Side-chain swaps in a minibinder against a bacterial GIY-YIG domain-containing protein

The target is a bacterial GIY-YIG domain-containing protein, modelled with this sequence: MWLVYIVECADKSLYTGVTSDLEKRMAAHAAGKGAKYTKPRRPLILRYTETVASRGDALRREAAIKSLNRSGKLTLIDSYKQQAVSLT

The starting design is a 68-residue minibinder: SEDELYLGYKREDGVILSAMQNEVKEAYRTLSGEAARRAHRRIQRRFNRKAFLTTQRYERRLAELAAQ

Folding the sequences together gives this model.
């Protein structure tokens, strides 16, 4: 089981990541041992998550999200936010 | 401190996402076809809400600290 996610960095840039060890990956980000891009850009705010069953599908999804421009990534984040604020 | 709030926030993120991962794995282990996919979507919506509320709480606490 895989997680594809977007974090907002301190400089407001958006970073897309994928992992199969969610607790370890979040701890690594907190300790500044995540990705080279995110290390100097803490704090990192989780803005989007999507679970994917297979590694292959997760990598394809990560690539698709990375190819989006900023406006496209913000659209995903907005849809995620709408799910969270609805009554169930 | 701000550092303690951030570390706690990231710990909460990790716990929530690991719990989601475990529930989705269980759904696919015990269900199949459309039933498994429906369970997956329900679990993901519930945990996405939990993660959003955790972020909102962190941002609120950070604002409270700045107001001291």
């Amino acid at each position: 089981m895989w997680l594809v996610y977007i974090v907002e960095c301190a400089d407001k840039s958006l970073y897309t990541g994928v992992t199969s060890d969610l607790e370890k990956r979040m701890a690594a980000h907190a300790a500044g041992k995540g990705a080279k891009y995110t290390k100097p850009r803490r704090p990192l705010i989780l803005r989007y998550t999507e679970t994917v069953a297979s590694r292959g599908d997760a990598l394809r999804r990560e690539a698709a999200i990375k190819s989006l421009n900023r406006s496209g990534k913000l659209t995903l984040i907005d849809s995620y936010k709408q799910q969270a604020v609805s009554l169930t | 401190s701000e550092d303690e709030l951030y570390l706690g926030y990231k710990r909460e993120d990790g716990v929530i996402l690991s719990a989601m991962q475990n529930e989705v794995k269980e759904a696919y282990r015990t269900l199949s076809g459309e039933a498994a996919r429906r369970a997956h979507r329900r679990i993901q919506r519930r945990f996405n809400r939990k993660a959003f509320l955790t972020t909102q709480r962190y941002e609120r606490r950070l604002a409270e600290l700045a107001a001291q």

Structures and binding changes alike are computed, reflecting a model's view of each variant's interface rather than any measurement.

The binder meets the target with two helices. On helix 1, binder Y6, Y9 and K10 hydrogen-bond to the backbone of target L44 and L46, binder L17 lies among target L22, M26, L46 and T49, and binder Q21, V24, K25 and Y28 gather around target M1. On helix 2, binder H40, Q44 and N48 hydrogen-bond to the target strand carrying T49 and T51. Binder F52 rests against K81, A84 and V85 on a target helix, and binder E59 forms a salt bridge with target R47. Each trial modifies the current lead, which at first is this design.

Trial 1 is the swap Q44E, and it ranks far worse. In the current lead, binder Q44 lies against target E50 and hydrogen-bonds to both the backbone and the side chain of target T51. The model cannot place the variant reliably, so its contacts are unknown. Glutamate has nearly the shape of glutamine but lacks the amide hydrogen-bond donor, and it would bring a negative charge next to target E50. Either difference could explain the drop.

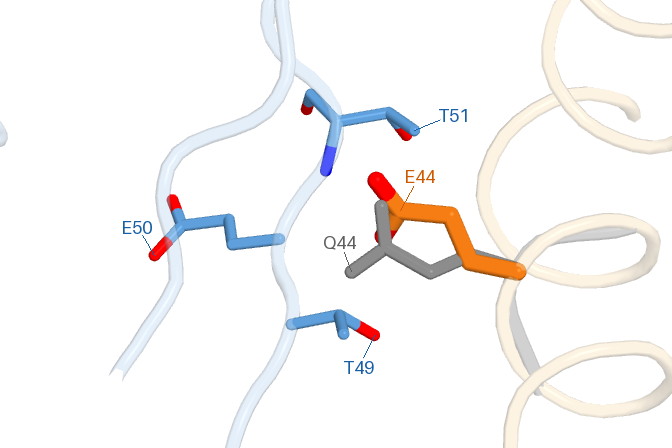
Q44E laid onto the earlier design's pose, with the old side chain in gray, the new one in orange and target T49, E50 and T51 in blue. Each close-up shows one of several predicted models, with close polar atoms joined by dashes; the text goes by what most predictions agree on, which may be fewer bonds.

Trial 2 combines K25W and A51L, and computed binding goes down sharply. Binder K25 sits against target M1, while A51, on the other binder helix, only grazes target L46 and Y80. Both replacements add nonpolar bulk, and the variant has no dependable bound arrangement. Crowding is plausible at either site, but the pair does not show which is responsible.

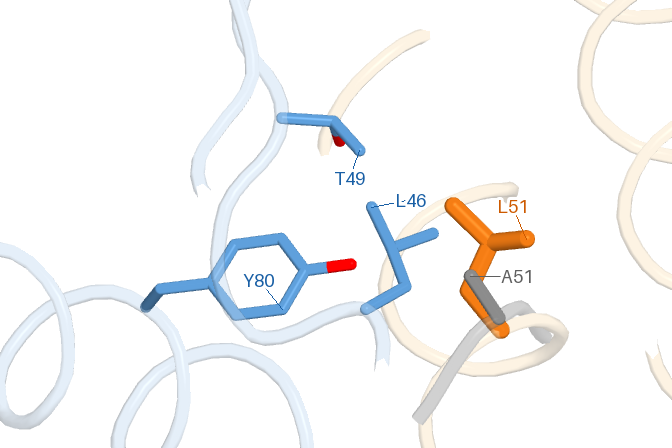
A51L laid onto the earlier design's pose, beside target L46, T49 and Y80.

Trial 3, Y6F with R45Y, is predicted to destabilize the complex severely. Binder Y6 contacts target A30 and P43 and hydrogen-bonds to the backbone of target L44, whereas binder R45 only brushes target Q83. Phenylalanine has no hydroxyl for that bond, and tyrosine at 45 replaces a flexible, charged chain with a rigid ring. The predicted placement is too uncertain to check either explanation.

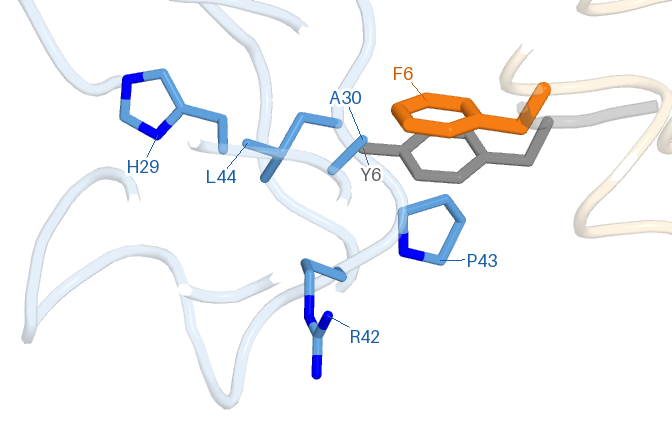
Y6F with target H29, A30, R42, P43 and L44.

Trial 4 makes K10M and G14I on helix 1, and the ranking is essentially unchanged. Binder M10 keeps the lysine's contact with target A30 but loses its hydrogen bond to the target L44 backbone. Binder I14 reaches target E23 and M26, which glycine hardly met. Meanwhile binder D13 and L17 lose target M26, and binder Q21 loses its bond to the target M1 backbone. The gains and losses may cancel, and the starting design remains the current lead.

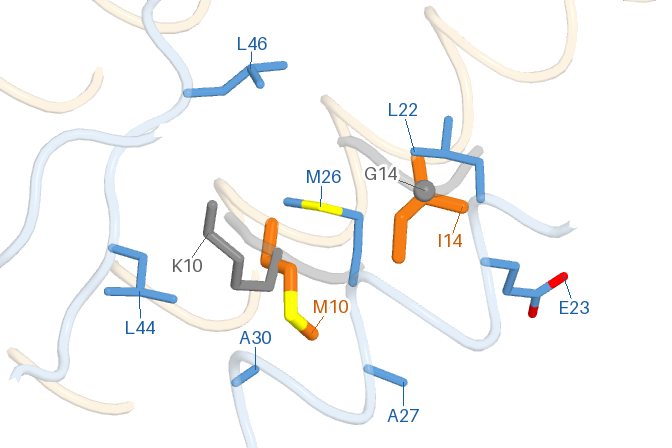
K10M and G14I near target E23, M26, A30 and L44.

Trial 5 is Q44V, which is far less likely to bind, by the model. No trustworthy complex emerges. Valine is short and branched, and its side chain cannot make either of the glutamine's hydrogen bonds to target T51. Since it is also uncharged, repulsion from target E50 cannot be the whole reason this position is sensitive.

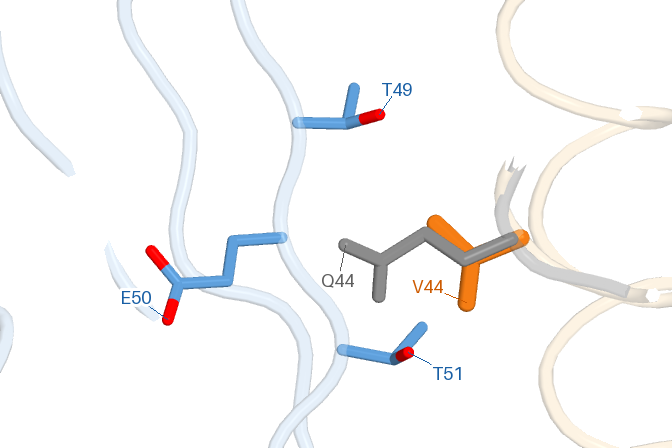
Q44V laid onto the earlier design's pose, with target T49, E50 and T51.

Trial 6 introduces Q21Y and Q44Y, and the variant is expected to be a much weaker binder. Binder Q21 hydrogen-bonds to the backbone of target M1 and S20, so both swaps put a large ring where an amide engaged the target's main chain. The model finds no convincing fit. Earlier results make position 44 a sufficient suspect, leaving the effect of Q21Y unknown.

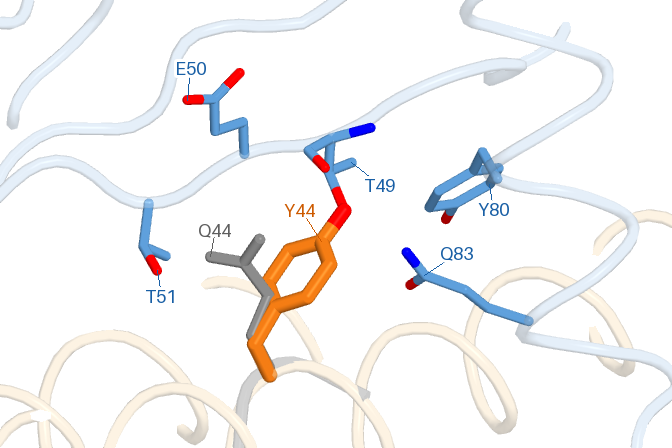
Q44Y laid onto the earlier design's pose, among target T49, E50, T51, Y80 and Q83.

Trial 7 pairs K10W with Q21M and ranks better. Binder W10 keeps the contact with target A30 and the bond to the target L44 backbone, and it also lies against target V7, M26, H29 and L44. Tryptophan seems suited here because it offers both a broad nonpolar face and an NH donor. Binder M21 gives up the glutamine's hydrogen bonds but stays against target M1 and L22 and adds target W2. Elsewhere, binder D13 loses its packing with target M26 and L46, and binder N48 its bond to target Q83. Neither swap is isolated, and both pass into the current lead.

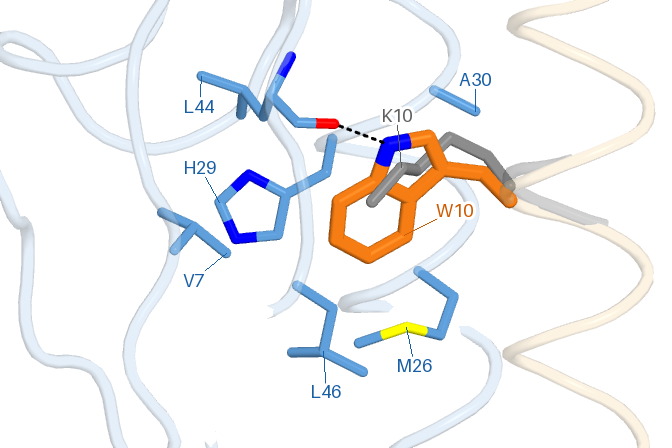
K10W with target V7, M26, H29, A30, L44 and L46.

Trial 8 makes N48Y and E59D on helix 2, and computed binding falls steeply. Binder N48 hydrogen-bonds to target T49 and touches target Y80, while binder E59 lies against target I45 and pairs with target R47. The variant's position on the target is unresolved. Tyrosine may be too large for the asparagine's place, and aspartate may be too short to keep the salt bridge.

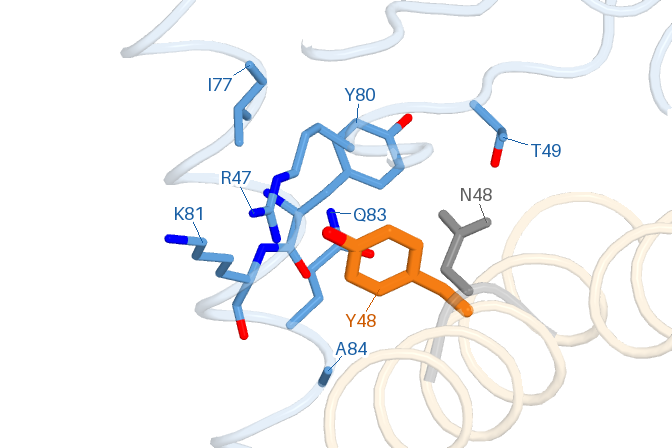
N48Y among target R47, T49, Y80, Q83 and A84.

Trial 9, L17M with Q44N, ranks worse. Binder M17 retains the leucine's contacts with target L22 and T49 and adds target L3. Binder N44 still bonds to the side chain of target T51, but it no longer reaches that residue's backbone or target E50. Binder W10 also trades target H29 and A30 for I45 and L46. An amide one carbon too short would fit the other results at 44, although the methionine may contribute.

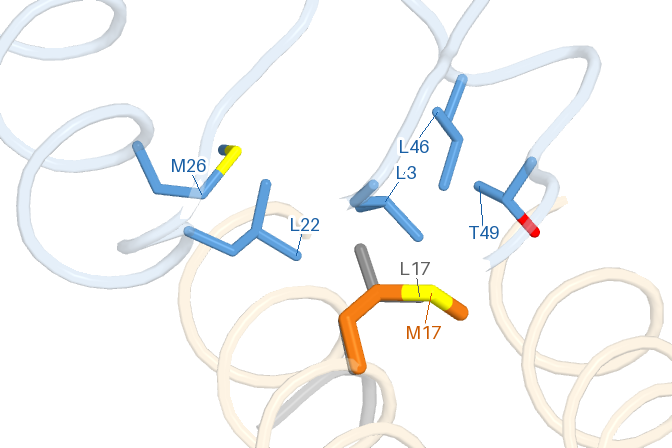
L17M with target L3, L22, M26, L46 and T49.

Trial 10 combines Y6Q and L17F and is predicted to destabilize the complex. Binder Q6 keeps target P43 and the bond to the target L44 backbone, but loses the ring's packing against target A30 and L44. Binder F17 exchanges target T49 for L3. Along the same helix, binder W10 loses target H29 and A30, and binder M21 loses target L22, suggesting that the helix sits less snugly.

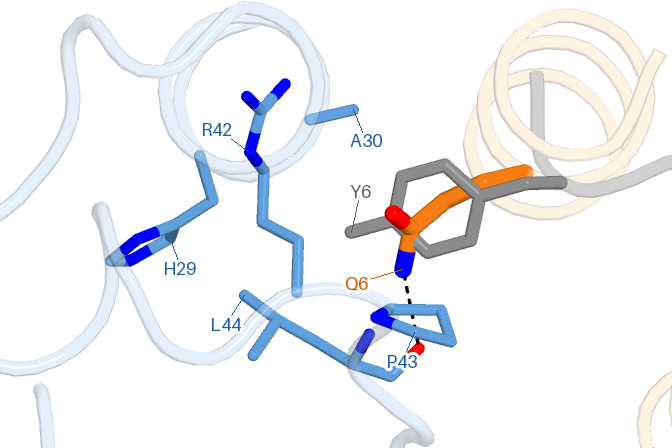
Y6Q beside target H29, A30, R42, P43 and L44.

Trial 11 brings G14S and Y28M, and computed binding stays about level. Like the glycine before it, binder S14 only skims target L22 and M26. Binder M28 has less contact with target M1 than the tyrosine did, binder W10 loses target H29, and binder Q44 loses target E50. Both edited positions appear fairly tolerant, and neither swap is kept.

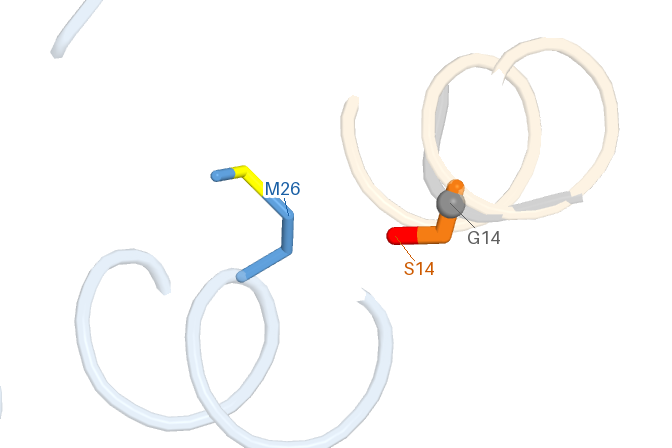
G14S next to target M26.

Trial 12 makes Y9M and A51E, giving what is expected to be a weaker binder. Binder Y9 provides a hydrogen bond to the target L46 backbone and a contact with target I45, whereas M9 merely grazes target L44. Binder E51 gains contact with target L46 and a hydrogen bond to target Y80. Binder N48 also regains its bond to target Q83, while binder W10 loses target H29. Losing the tyrosine may outweigh the additions, or a charge beside the target's nonpolar L46 may carry its own cost.

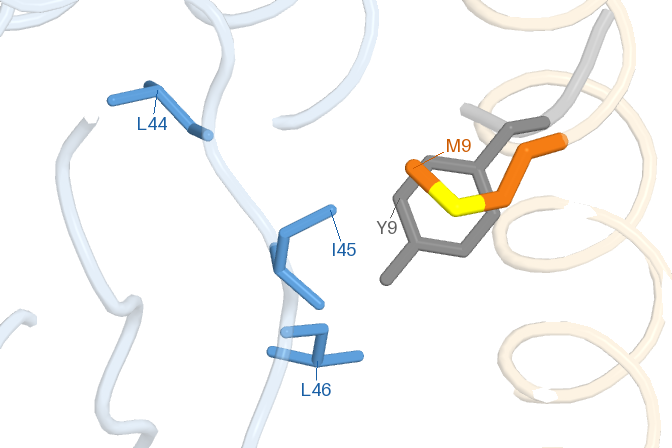
Y9M with target L44, I45 and L46.

Trial 13 joins L7A to Q44E and ranks far worse. Binder A7 no longer holds the leucine's contact with target A30. Binder E44 is modelled with both hydrogen bonds to target T51, but without the contact with target E50. Binder H40 loses a bond to the target T51 backbone, and binder W10 and M21 lose target H29 and L22, respectively. The result echoes trial 1 and suggests that keeping the hydrogen bonds does not make up for placing an acid here.

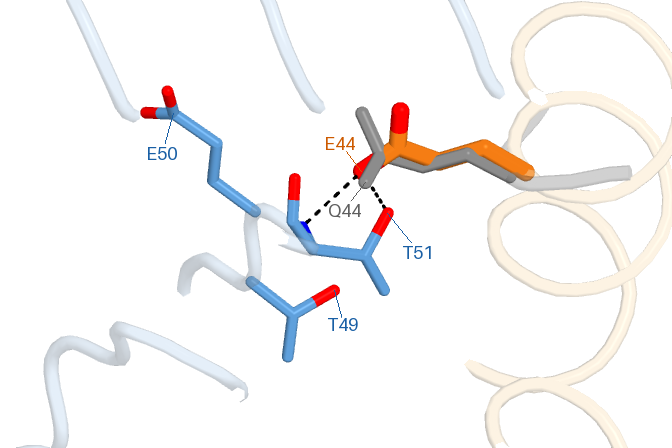
Q44E beside target T49, E50 and T51.

Trial 14 is L7A alone, and computed binding goes up. The alanine only just reaches target A30, but binder Y6 gains target R42 and binder W10 gains target L46. Trimming the leucine may let these neighbours settle more closely against the target. A7 enters the current lead, and the comparison points to Q44E as the cause of the drop in trial 13.

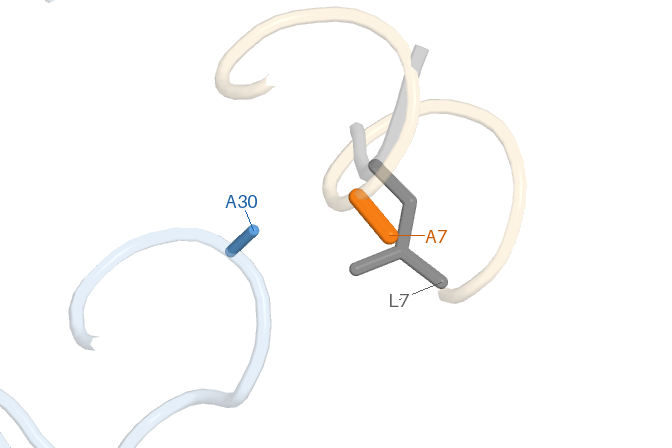
L7A next to target A30.

Trial 15, W10L with M21W, is far less likely to bind, by the model. Binder W10 spans target V7, M26, H29, A30, L44 and L46, and binder M21 fits against target M1, W2 and T51. The variant cannot be positioned with any certainty. Leucine would cover less surface and lacks a donor for the target L44 backbone, while tryptophan may be too bulky at 21.

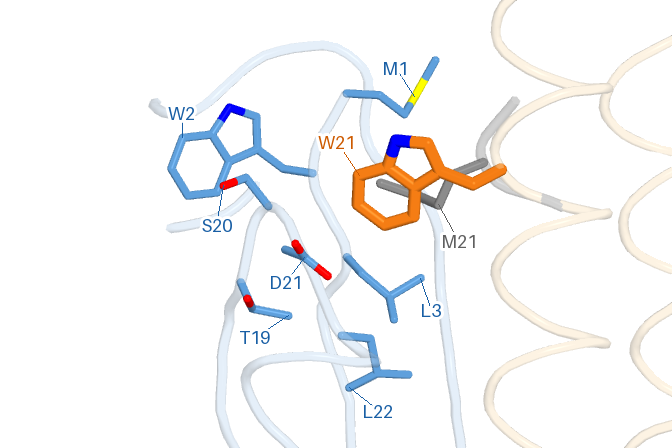
M21W among target M1, W2, L3, S20 and L22.

Trial 16 is L17F by itself, and it ranks worse. Binder F17 keeps target L22 and T49 and adds target L46, and binder R49 gains target L87. These contacts do not explain the decline. A flat, rigid ring may simply fit less well than leucine, which would also agree with trial 10.

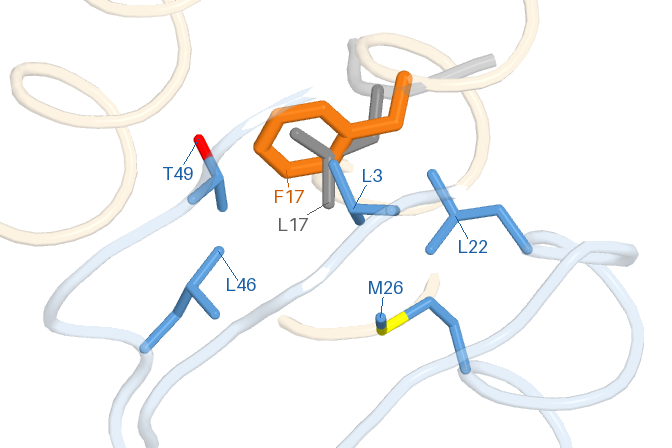
L17F with target L3, L22, M26, L46 and T49.

Trial 17 combines Y6S and M21L and is predicted to stabilize the complex. Binder S6 makes no lasting contact, giving up the tyrosine's hold on target R42, P43 and L44, including the backbone hydrogen bond. Binder E2 now meets target P43. Binder L21 keeps target T51 and trades target M1 and W2 for L22. The contacts offer no clear reason for the gain, but the tyrosine is evidently dispensable in this setting. Both swaps join the current lead.

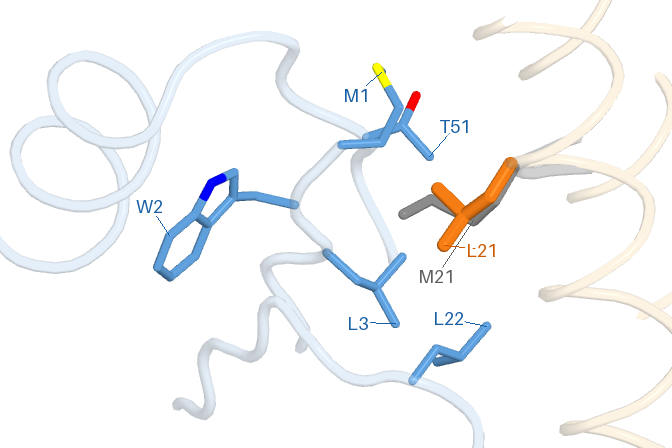
M21L with target M1, W2, L3, L22 and T51.

Trial 18 makes D13I and L21M, and the variant is expected to be a stronger binder. Binder I13 rests against target L46, which the aspartate scarcely reached. Binder M21 leaves target L22 and returns to target M1 and W2, still touching T51, and binder Y28 gains contact with target M1. Replacing a charge with a nonpolar side chain beside a leucine is a plausible source of the gain, though the two swaps are not separated. Both are kept.

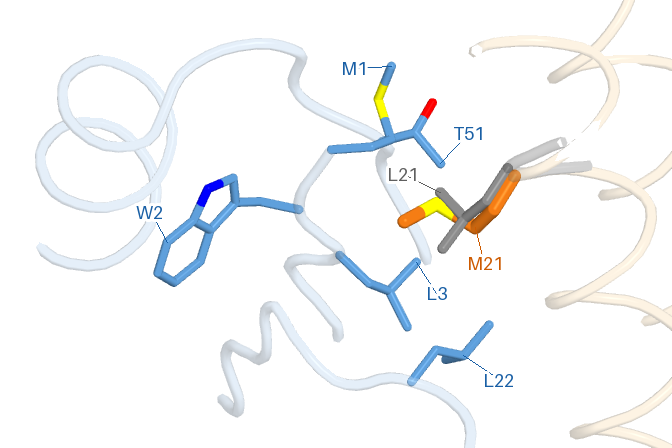
L21M with target M1, W2, L3, L22 and T51.

The design from trial 18 is the best of the series and ranks far better than the start, from which it differs by Y6S, L7A, K10W, D13I and Q21M. Its sequence is: SEDELSAGYWREIGVILSAMMNEVKEAYRTLSGEAARRAHRRIQRRFNRKAFLTTQRYERRLAELAAQ

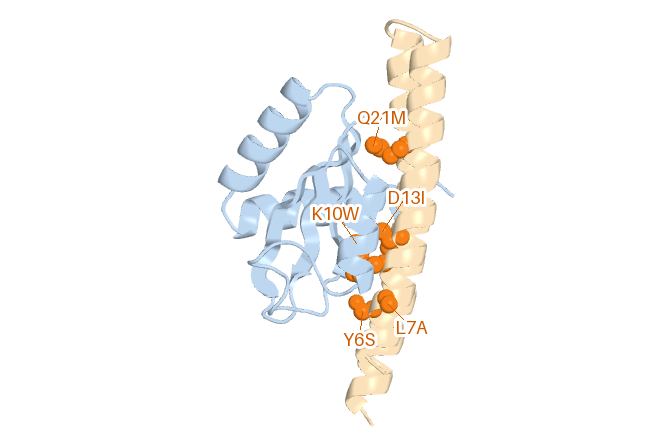
The whole final complex, with the target in pale blue, the binder in pale orange and the side chains that differ from the start as orange spheres.

The model is confident in this interface. On binder helix 1, the predictions favor a largely nonpolar face that still hydrogen-bonds to the target's backbone. Tryptophan at 10 covers the target patch around V7, M26 and A30 and bonds to target L44, while tyrosine at 9 bonds to target L46. The preferred design has isoleucine at 13 against target L46, leucine at 17 against target L22 and T49, and methionine at 21 by the target's N-terminus, where leucine also appears acceptable. Alanine is favored over leucine at 7, and position 6 can be small. Of these preferences, only those at 7 and 17 rest on single swaps.

On binder helix 2, the predictions favor keeping the polar contacts, above all glutamine at 44, whose neutral amide reaches both the backbone and the side chain of target T51. The best design also retains binder H40 and N48 along that target strand, binder E59 opposite target R47, and binder R49 and F52 around target A84, though none of these is varied alone. The clearest things to avoid are glutamate or valine at 44 and phenylalanine at 17. Paired swaps also caution against other replacements at 44, large rings at 21 or 48, and removing the aromatic donors at 9 and 10. Added contact does not by itself raise computed binding on this target, which appears to depend more on matching each side chain's size and charge to its site.